# Minibinder design review: a DUF4145 domain-containing protein

The target is a DUF4145 domain-containing protein from the Telluria group.

Target sequence: MGGMRPDLLPDQQWKLMLGSFIHEFSRLEAHVFILCARSIGTDDTRKLTFGKRLDRIKASLKQQSPANSEGMLGLLREARGLAEFRNGLLHNTAFHGMGGSAPQMEEMEARLQQLELLLDALALA

Starting binder sequence: MDFFRELREAVERRLRRLRRLIASVGDEAERERLARIARFAERVLRHAPDDSPAFQIIRDAFERVFAELE

In silico complex, binder last:
């Protein structure tokens, strides 16, 4: 995922980062779906929210291989934190202007980087 | 802090070993696979907080790579 486009106005830059985050989060949702479905099947997984899918994966890891699961459990905690960030972001977008204030832009950049590293870590795990 | 510092240092040492291995691998597909792991480790070292779970994921991946040499 590329960096900022310096030729864009601040509001446009923020919207580009938002779109990038949502796109990458959908990839995380797909990974989490697949992991959950391996444990309880596709039909049951469809009935769960993202957070409940994380709960089921966590429970499966603790049952199967507690000694080798610490890294993956940490990744699942990061995934939950990113979901909470996304939920807050959607609420904040409804109430705040899109002027790209420095604190929101910096946090968006950090969260996008965290998400990208998480996806790569999941692929490697 | 000693645990996380030691883990980062171990990843740094193993990354240097992995880079040397990549330089000696003849098969292009295997070289590219190893290069992707090395690039990810470099990004984690540069950008991740010291307590990131990614370091444990990388350590485990390095163990698998180096076990293939035995």
């Amino acid at each position: 995922m590329g960096g900022m486009r310096p030729d864009l106005l601040p509001d446009q830059q923020w919207k580009l980062m938002l779109g990038s985050f949502i796109h990458e989060f959908s990839r995380l949702e797909a990974h989490v779906f697949i992991l959950c479905a391996r444990s309880i099947g596709t039909d049951d997984t469809r009935k769960l929210t993202f957070g409940k899918r994380l709960d089921r994966i966590k429970a499966s890891l603790k049952q199967q291989s507690p000694a080798n699961s610490e890294g993956m459990l940490g990744l699942l905690r990061e995934a939950r934190g990113l979901a909470e960030f996304r939920n807050g972001l959607l609420h904040n977008t409804a109430f705040h202007g899109m002027g790209g204030s420095a604190p929101q832009m910096e946090e968006m950049e950090a969260r996008l980087q965290q998400l990208e590293l998480l996806l790569d870590a999941l692929a490697l795990a | 802090m000693d645990f996380f510092r030691e883990l980062r240092e171990a990843v740094e040492r193993r990354l240097r070993r992995l880079r040397r291995l990549i330089a000696s691998v003849g098969d292009e597909a295997e070289r590219e696979r190893l290069a992707r792991i090395a690039r990810f480790a470099e990004r984690v070292l540069r950008h991740a907080p010291d307590d990131s779970p990614a370091f444990q994921i990388i350590r485990d991946a390095f163990e698998r790579v180096f076990a293939e040499l035995e």

Every structure and outcome here reflects a computational prediction of the interface, and none is a laboratory measurement.

## Helix 2 and the loop that follows it

The p.Ala29Gly variant is predicted to bind about as strongly as the baseline, meaning the best design so far, which at this point is the starting binder. Position 29 lies in binder helix 2, and neither alanine nor glycine makes a consistent contact with the target there. Glycine is generally less favorable in a helix, but any such cost does not show in the prediction. The baseline keeps Ala29.

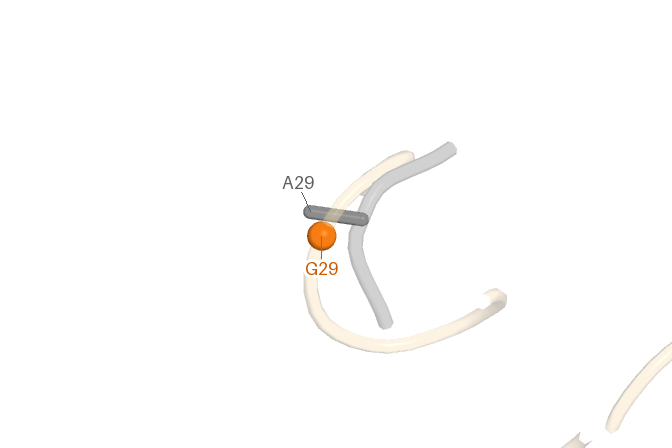
Close-up of p.Ala29Gly, with the old side chain in gray and the new one in orange; target residues, blue in these close-ups, are too distant to appear here. Only one of the repeated predictions is pictured each time, with dashes for its possible hydrogen bonds; the description keeps to bonds found in a majority of the models.

In the predictions, p.Arg43Tyr appears to compromise binding severely. The baseline's Arg43, in helix 2, lies against target Leu117 and forms a salt bridge with target Asp120. With tyrosine, the binder can no longer be placed reliably on the target. An aromatic ring could in principle cover a leucine, but it brings no positive charge to pair with the aspartate, which may explain the loss. Arg43 stays.

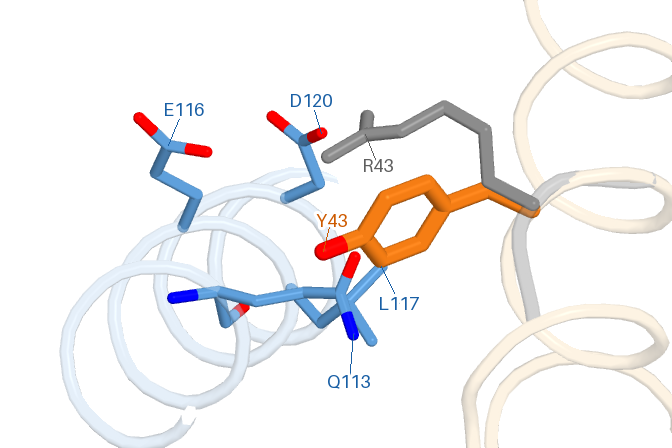
p.Arg43Tyr laid over the baseline pose, with target Gln113, Glu116, Leu117 and Asp120.

With p.Arg43Glu, the complex is predicted to form far less readily. Again, no dependable binding arrangement emerges. Glutamate removes the salt bridge and would put a negative charge near target Asp120 and Glu116, where repulsion is likely. Since neutral tyrosine also fares badly, losing the arginine may be damaging enough even without that repulsion. The replacement is dropped.

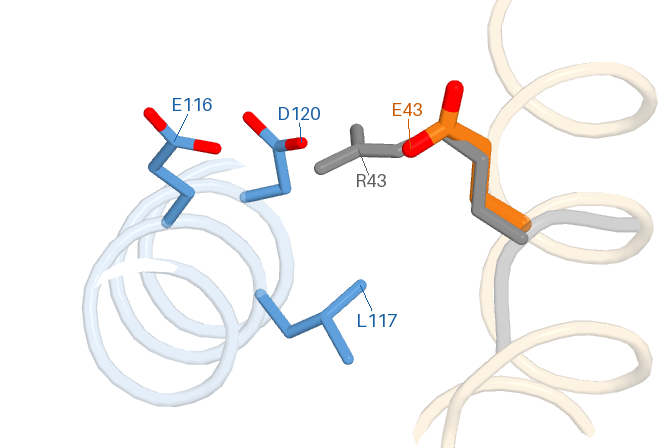
p.Arg43Glu beside target Glu116, Leu117 and Asp120.

For p.Ala48Met, predicted binding moves sharply downward. Binder Ala48 sits in the loop after helix 2 and only grazes target Leu117. A longer hydrophobic side chain might seem a way to extend that contact, yet the methionine variant has no trustworthy docked structure. It may crowd the interface or disturb the loop, although so faint an original contact does not settle the cause. Ala48 is retained.

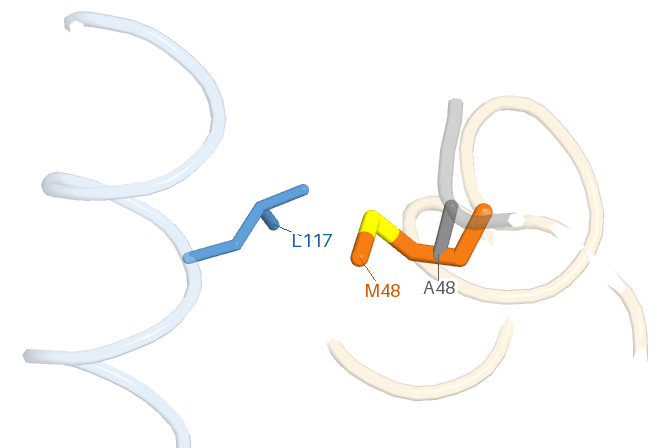
p.Ala48Met next to target Leu117.

For this binder, p.Ile37Gly is expected to hinder binding greatly. Ile37, in helix 2, rests against target Leu124, and the glycine variant leaves the position of the binder uncertain. Glycine offers no side chain to cover the leucine and also makes a helix more flexible. Either effect could contribute, and this variant does not separate them. The baseline keeps Ile37.

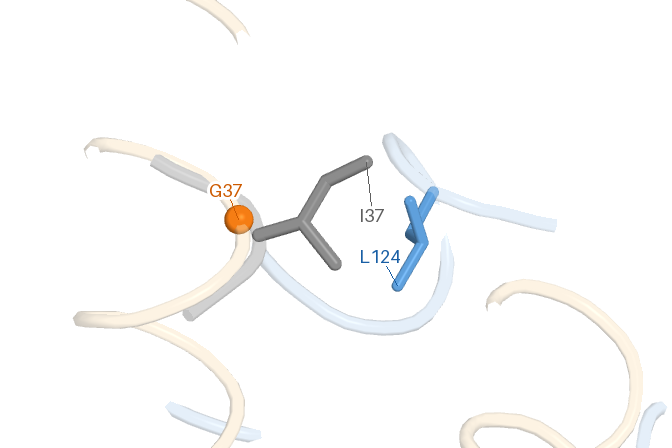
p.Ile37Gly laid over the baseline pose, with target Leu124.

## Helix 3 along target Gly71 and Leu124

The p.Gln56Asp variant is predicted to bind less strongly than the baseline. Gln56, in binder helix 3, lies against target Glu70 and Gly71 and makes a hydrogen bond to the Gly71 backbone. The shorter aspartate keeps only the surface contact with Gly71. Elsewhere, binder Ile37 and Ile57 lose touch with target Leu124, and binder Pro53 with target Gly71, while binder Arg43 gains a salt bridge to target Glu116.

A plausible reading is that a short, negatively charged side chain suits the neighborhood of Glu70 poorly and shifts the binder. The added salt bridge does not make up for the losses, and the replacement is not carried forward.

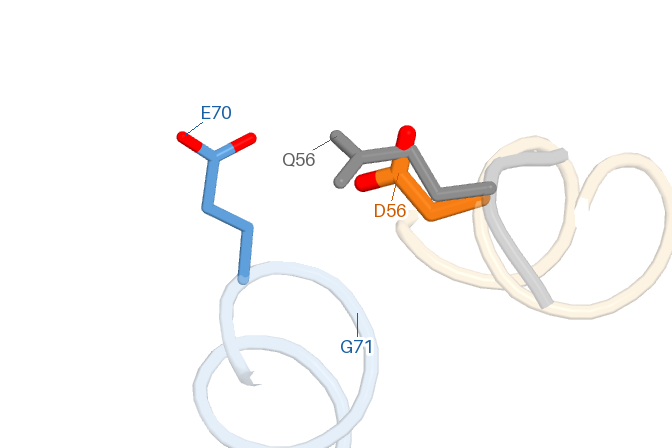
p.Gln56Asp with target Glu70 and Gly71.

In the predictions, p.Ile57Thr appears to weaken binding drastically. Ile57 of helix 3 reaches across two target helices, touching Gly71 and Leu75 on one and Ala121 and Leu124 on the other, along with Ala125 in the loop just beyond. The threonine variant yields no convincing placement. Threonine is branched like isoleucine, but it is smaller and carries a hydroxyl group. It probably underfills this nonpolar patch while bringing a polar group into it. Ile57 stays.

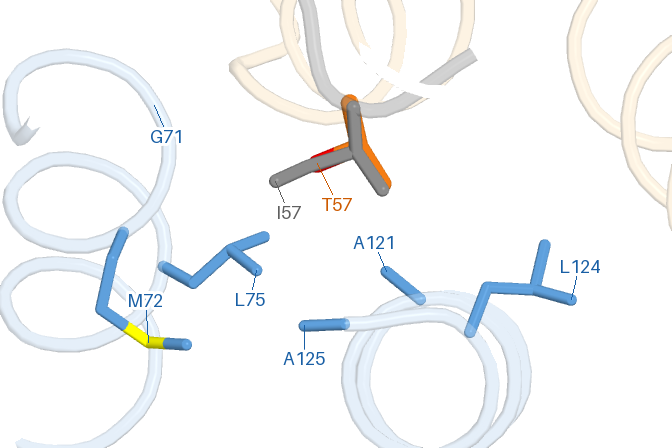
p.Ile57Thr among target Gly71, Met72, Leu75, Ala121, Leu124 and Ala125.

With p.Pro53Gly, the modelled complex forms about as readily as before. Pro53, near the start of helix 3, sits against target Gly71, Gly74, Leu75 and Glu78. Glycine gives up those contacts, but its backbone makes a hydrogen bond to Glu78, and neighboring binder Ser52 gains one to the same residue. Unlike proline, glycine has a backbone NH to donate, so the variant may be exchanging surface contact for polar bonds of similar value. With no clear gain, the baseline keeps Pro53.

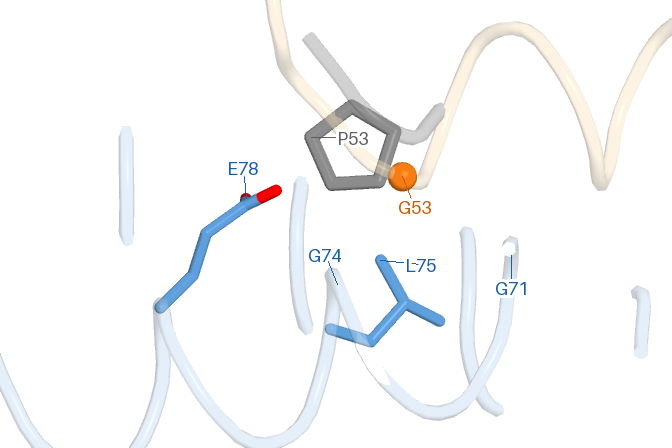
p.Pro53Gly facing target Gly71, Gly74, Leu75 and Glu78.

For p.Ala61Val, the direction of predicted binding is downward. Ala61, in helix 3, touches target Leu124. Valine does too, but binder Ile37 and Ile57 both lose their contact with that leucine. The extra bulk seems to hold Leu124 away from its other partners, so a more hydrophobic residue ends up giving a poorer fit. Ala61 remains.

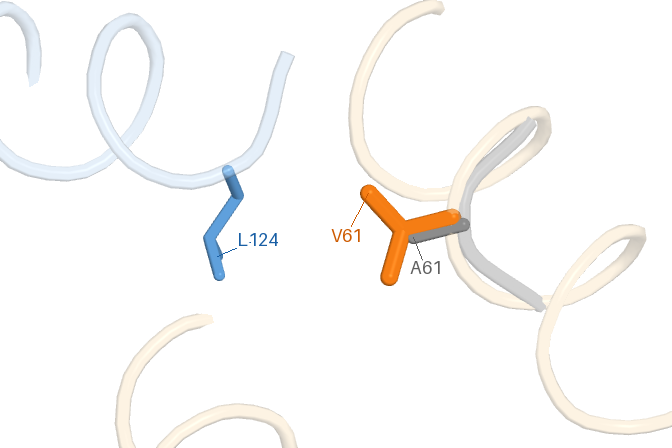
p.Ala61Val against target Leu124.

## Helix 1 and the Asp120-facing side of helix 2

In this binder, p.Arg43His is predicted to hinder binding severely. Histidine merely brushes target Leu117 and lacks the salt bridge to target Asp120. Binder His47 also stops lying against target Gln113. Histidine is shorter than arginine and mostly uncharged at neutral pH. Taken with tyrosine and glutamate, it suggests that position 43 needs a positive charge with enough reach to meet Asp120. Arg43 is kept.

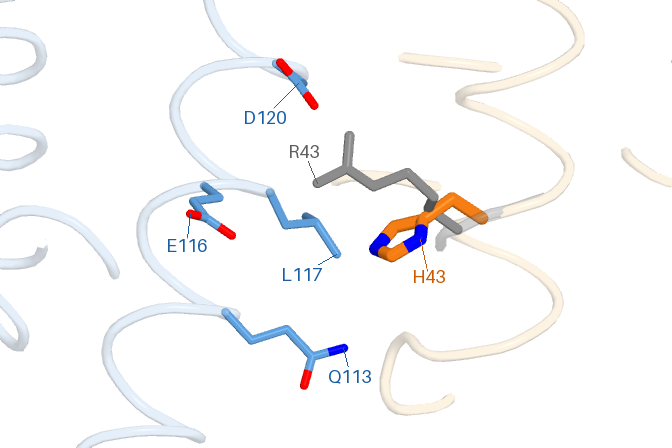
p.Arg43His with target Gln113, Glu116, Leu117 and Asp120.

The p.Phe3Pro variant is predicted to bind more strongly than the baseline. Position 3 is at the beginning of binder helix 1, and neither residue has a lasting contact with the target, so the contacts do not explain the gain. Proline is often well accommodated in the first turn of a helix, and an effect on the binder's own fold is possible but unproven. This variant becomes the baseline, and Pro3 is carried forward.

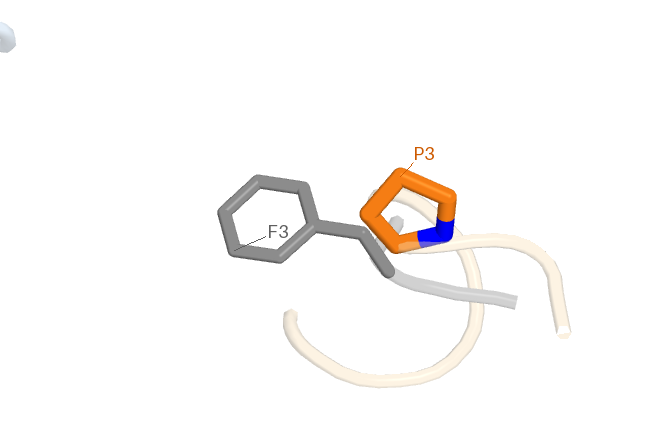
Close-up of p.Phe3Pro, with no target residue near enough to be drawn.

In the predictions, p.Phe40Val appears to boost binding. Phe40, in helix 2, spreads over target Leu117, Asp120, Ala121 and Leu124. Valine touches only Asp120 and Leu124, and binder Arg43 loses its contact with Leu117 while keeping its salt bridge.

A shorter list of contacts does not itself account for an improvement. One possibility is that the phenyl ring is too bulky for the site and valine lets the helices sit together more comfortably. The result also suggests that Arg43 matters more for its pairing with Asp120 than for covering Leu117. Val40 joins Pro3 in the baseline.

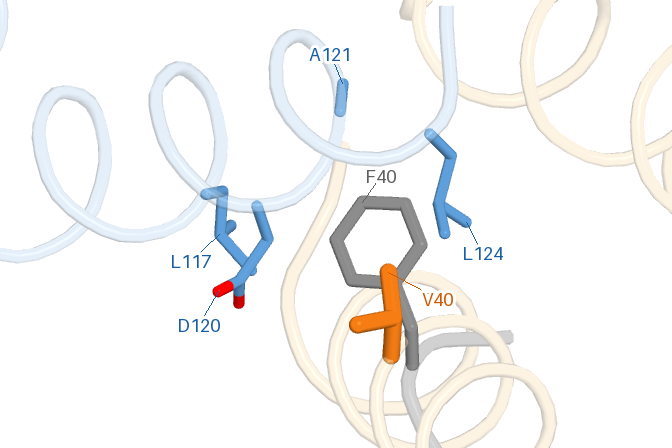
p.Phe40Val opposite target Leu117, Asp120, Ala121 and Leu124.

With p.Arg14Tyr, the complex is expected to form about as readily as it does with the baseline. Position 14, in binder helix 1, does not regularly meet the target with either side chain. The same exchange of arginine for tyrosine is very costly at position 43, presumably because that arginine has a charged partner on the target and this one has none. Arg14 is left in place.

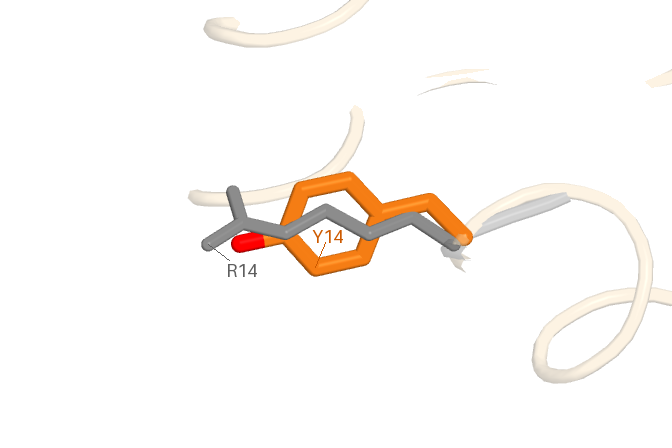
Close-up of p.Arg14Tyr, with no target residue within drawing range.

## Helix 3 at positions 61, 56 and 53

For p.Ala61Leu, predicted binding goes steeply downward. Leucine preserves the position's contact with target Leu124, but its neighbors suffer. Binder Ile37 separates from Leu124, binder Ile57 separates from target Ala121, and binder Arg64 loses its hydrogen bond to the Leu124 backbone. As with valine, a side chain larger than alanine seems to wedge the surfaces apart. Leucine's greater penalty fits its greater size, although the two are compared with different baselines. Ala61 stays.

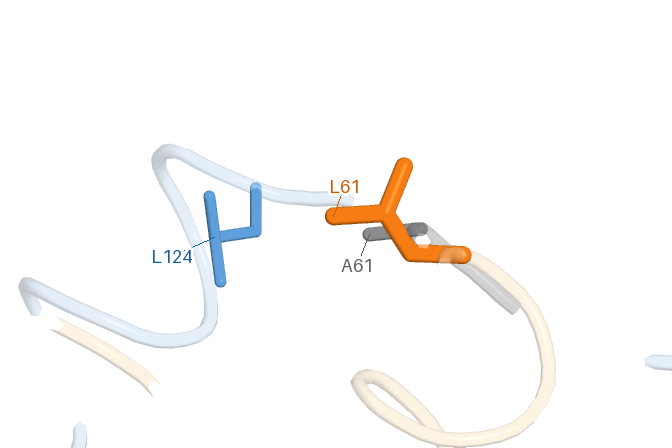
p.Ala61Leu against target Leu124.

For this binder, p.Gln56Leu is predicted to help binding. Leucine keeps glutamine's contacts with target Glu70 and Gly71 but cannot make the hydrogen bond to the Gly71 backbone, so that bond appears dispensable. Glycine leaves the target's helical backbone exposed, and leucine may cover it and the nonpolar part of Glu70 with little cost in displaced water. Leucine also favors helices. Together with the aspartate result, this points to a preference for an uncharged side chain that covers both residues. Leu56 enters the baseline alongside Pro3 and Val40.

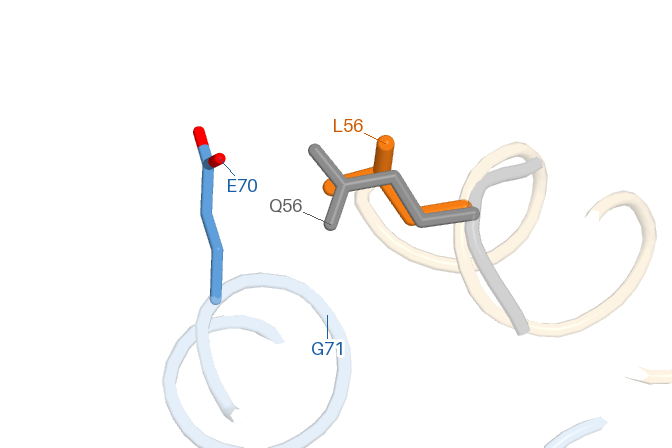
p.Gln56Leu over target Glu70 and Gly71.

The p.Pro53His variant is expected to bind far less strongly than the baseline. Histidine still touches target Gly71 and Gly74, and adds a contact with Glu70 and a hydrogen bond to Arg77. However, it gives up proline's contacts with Leu75 and Glu78. Those losses alone are unlikely to be the cause, since glycine also leaves Leu75 and is tolerated. More likely, the larger ring fits this close approach poorly and keeps no compensating link to Glu78. Pro53 is retained.

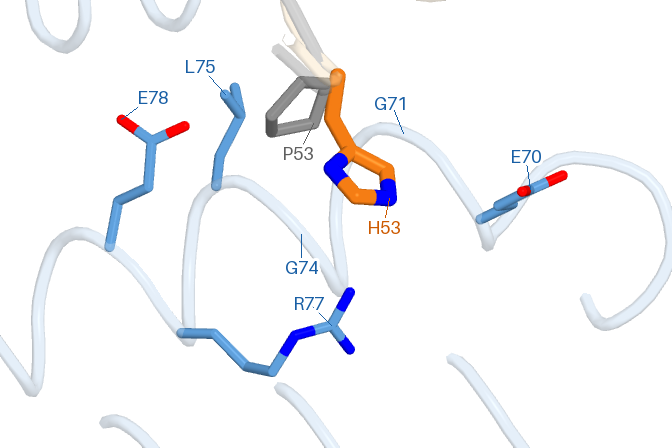
p.Pro53His with target Glu70, Gly71, Gly74, Leu75, Arg77 and Glu78.

## The resulting complex

The best design overall is p.Phe3Pro/p.Phe40Val/p.Gln56Leu. Its predicted binding is far better than that of the starting binder, and its interface is modelled with confidence.

Final binder sequence: MDPFRELREAVERRLRRLRRLIASVGDEAERERLARIARVAERVLRHAPDDSPAFLIIRDAFERVFAELE

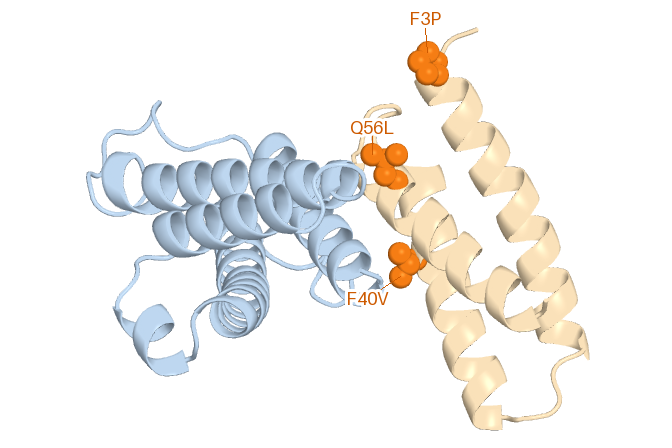
The whole final complex, with the target in pale blue, the binder in pale orange and the side chains that differ from the start as orange spheres.

## What the target favors

The predictions favor a closely fitted nonpolar center. Binder Ile57 spans target Gly71, Leu75, Ala121, Leu124 and Ala125, while binder Ile37, Val40 and Ala61 gather around Leu124. Positions 37 and 57 appear to need substantial hydrophobic side chains, position 40 does better with valine than phenylalanine, and position 61 does best with alanine among the residues tried.

Beside that center, the predictions favor binder Arg43 paired with target Asp120. Binder His47 makes a hydrogen bond to target Gln113, and binder Arg64 to the backbone of target Leu124, although neither is tested by replacement. Along the target's Gly71 helix, the preferred residues are leucine at binder position 56 and a compact proline or glycine at 53. Pro3 is also favored, for reasons the interface does not reveal.

The changes to avoid, by these predictions, are removing the positive charge at binder position 43, placing an acid at 56, stripping hydrophobic bulk from 37 or 57, and enlarging 48, 53 or 61. On this surface, a new contact or hydrogen bond is a poor guide unless the surrounding fit is preserved.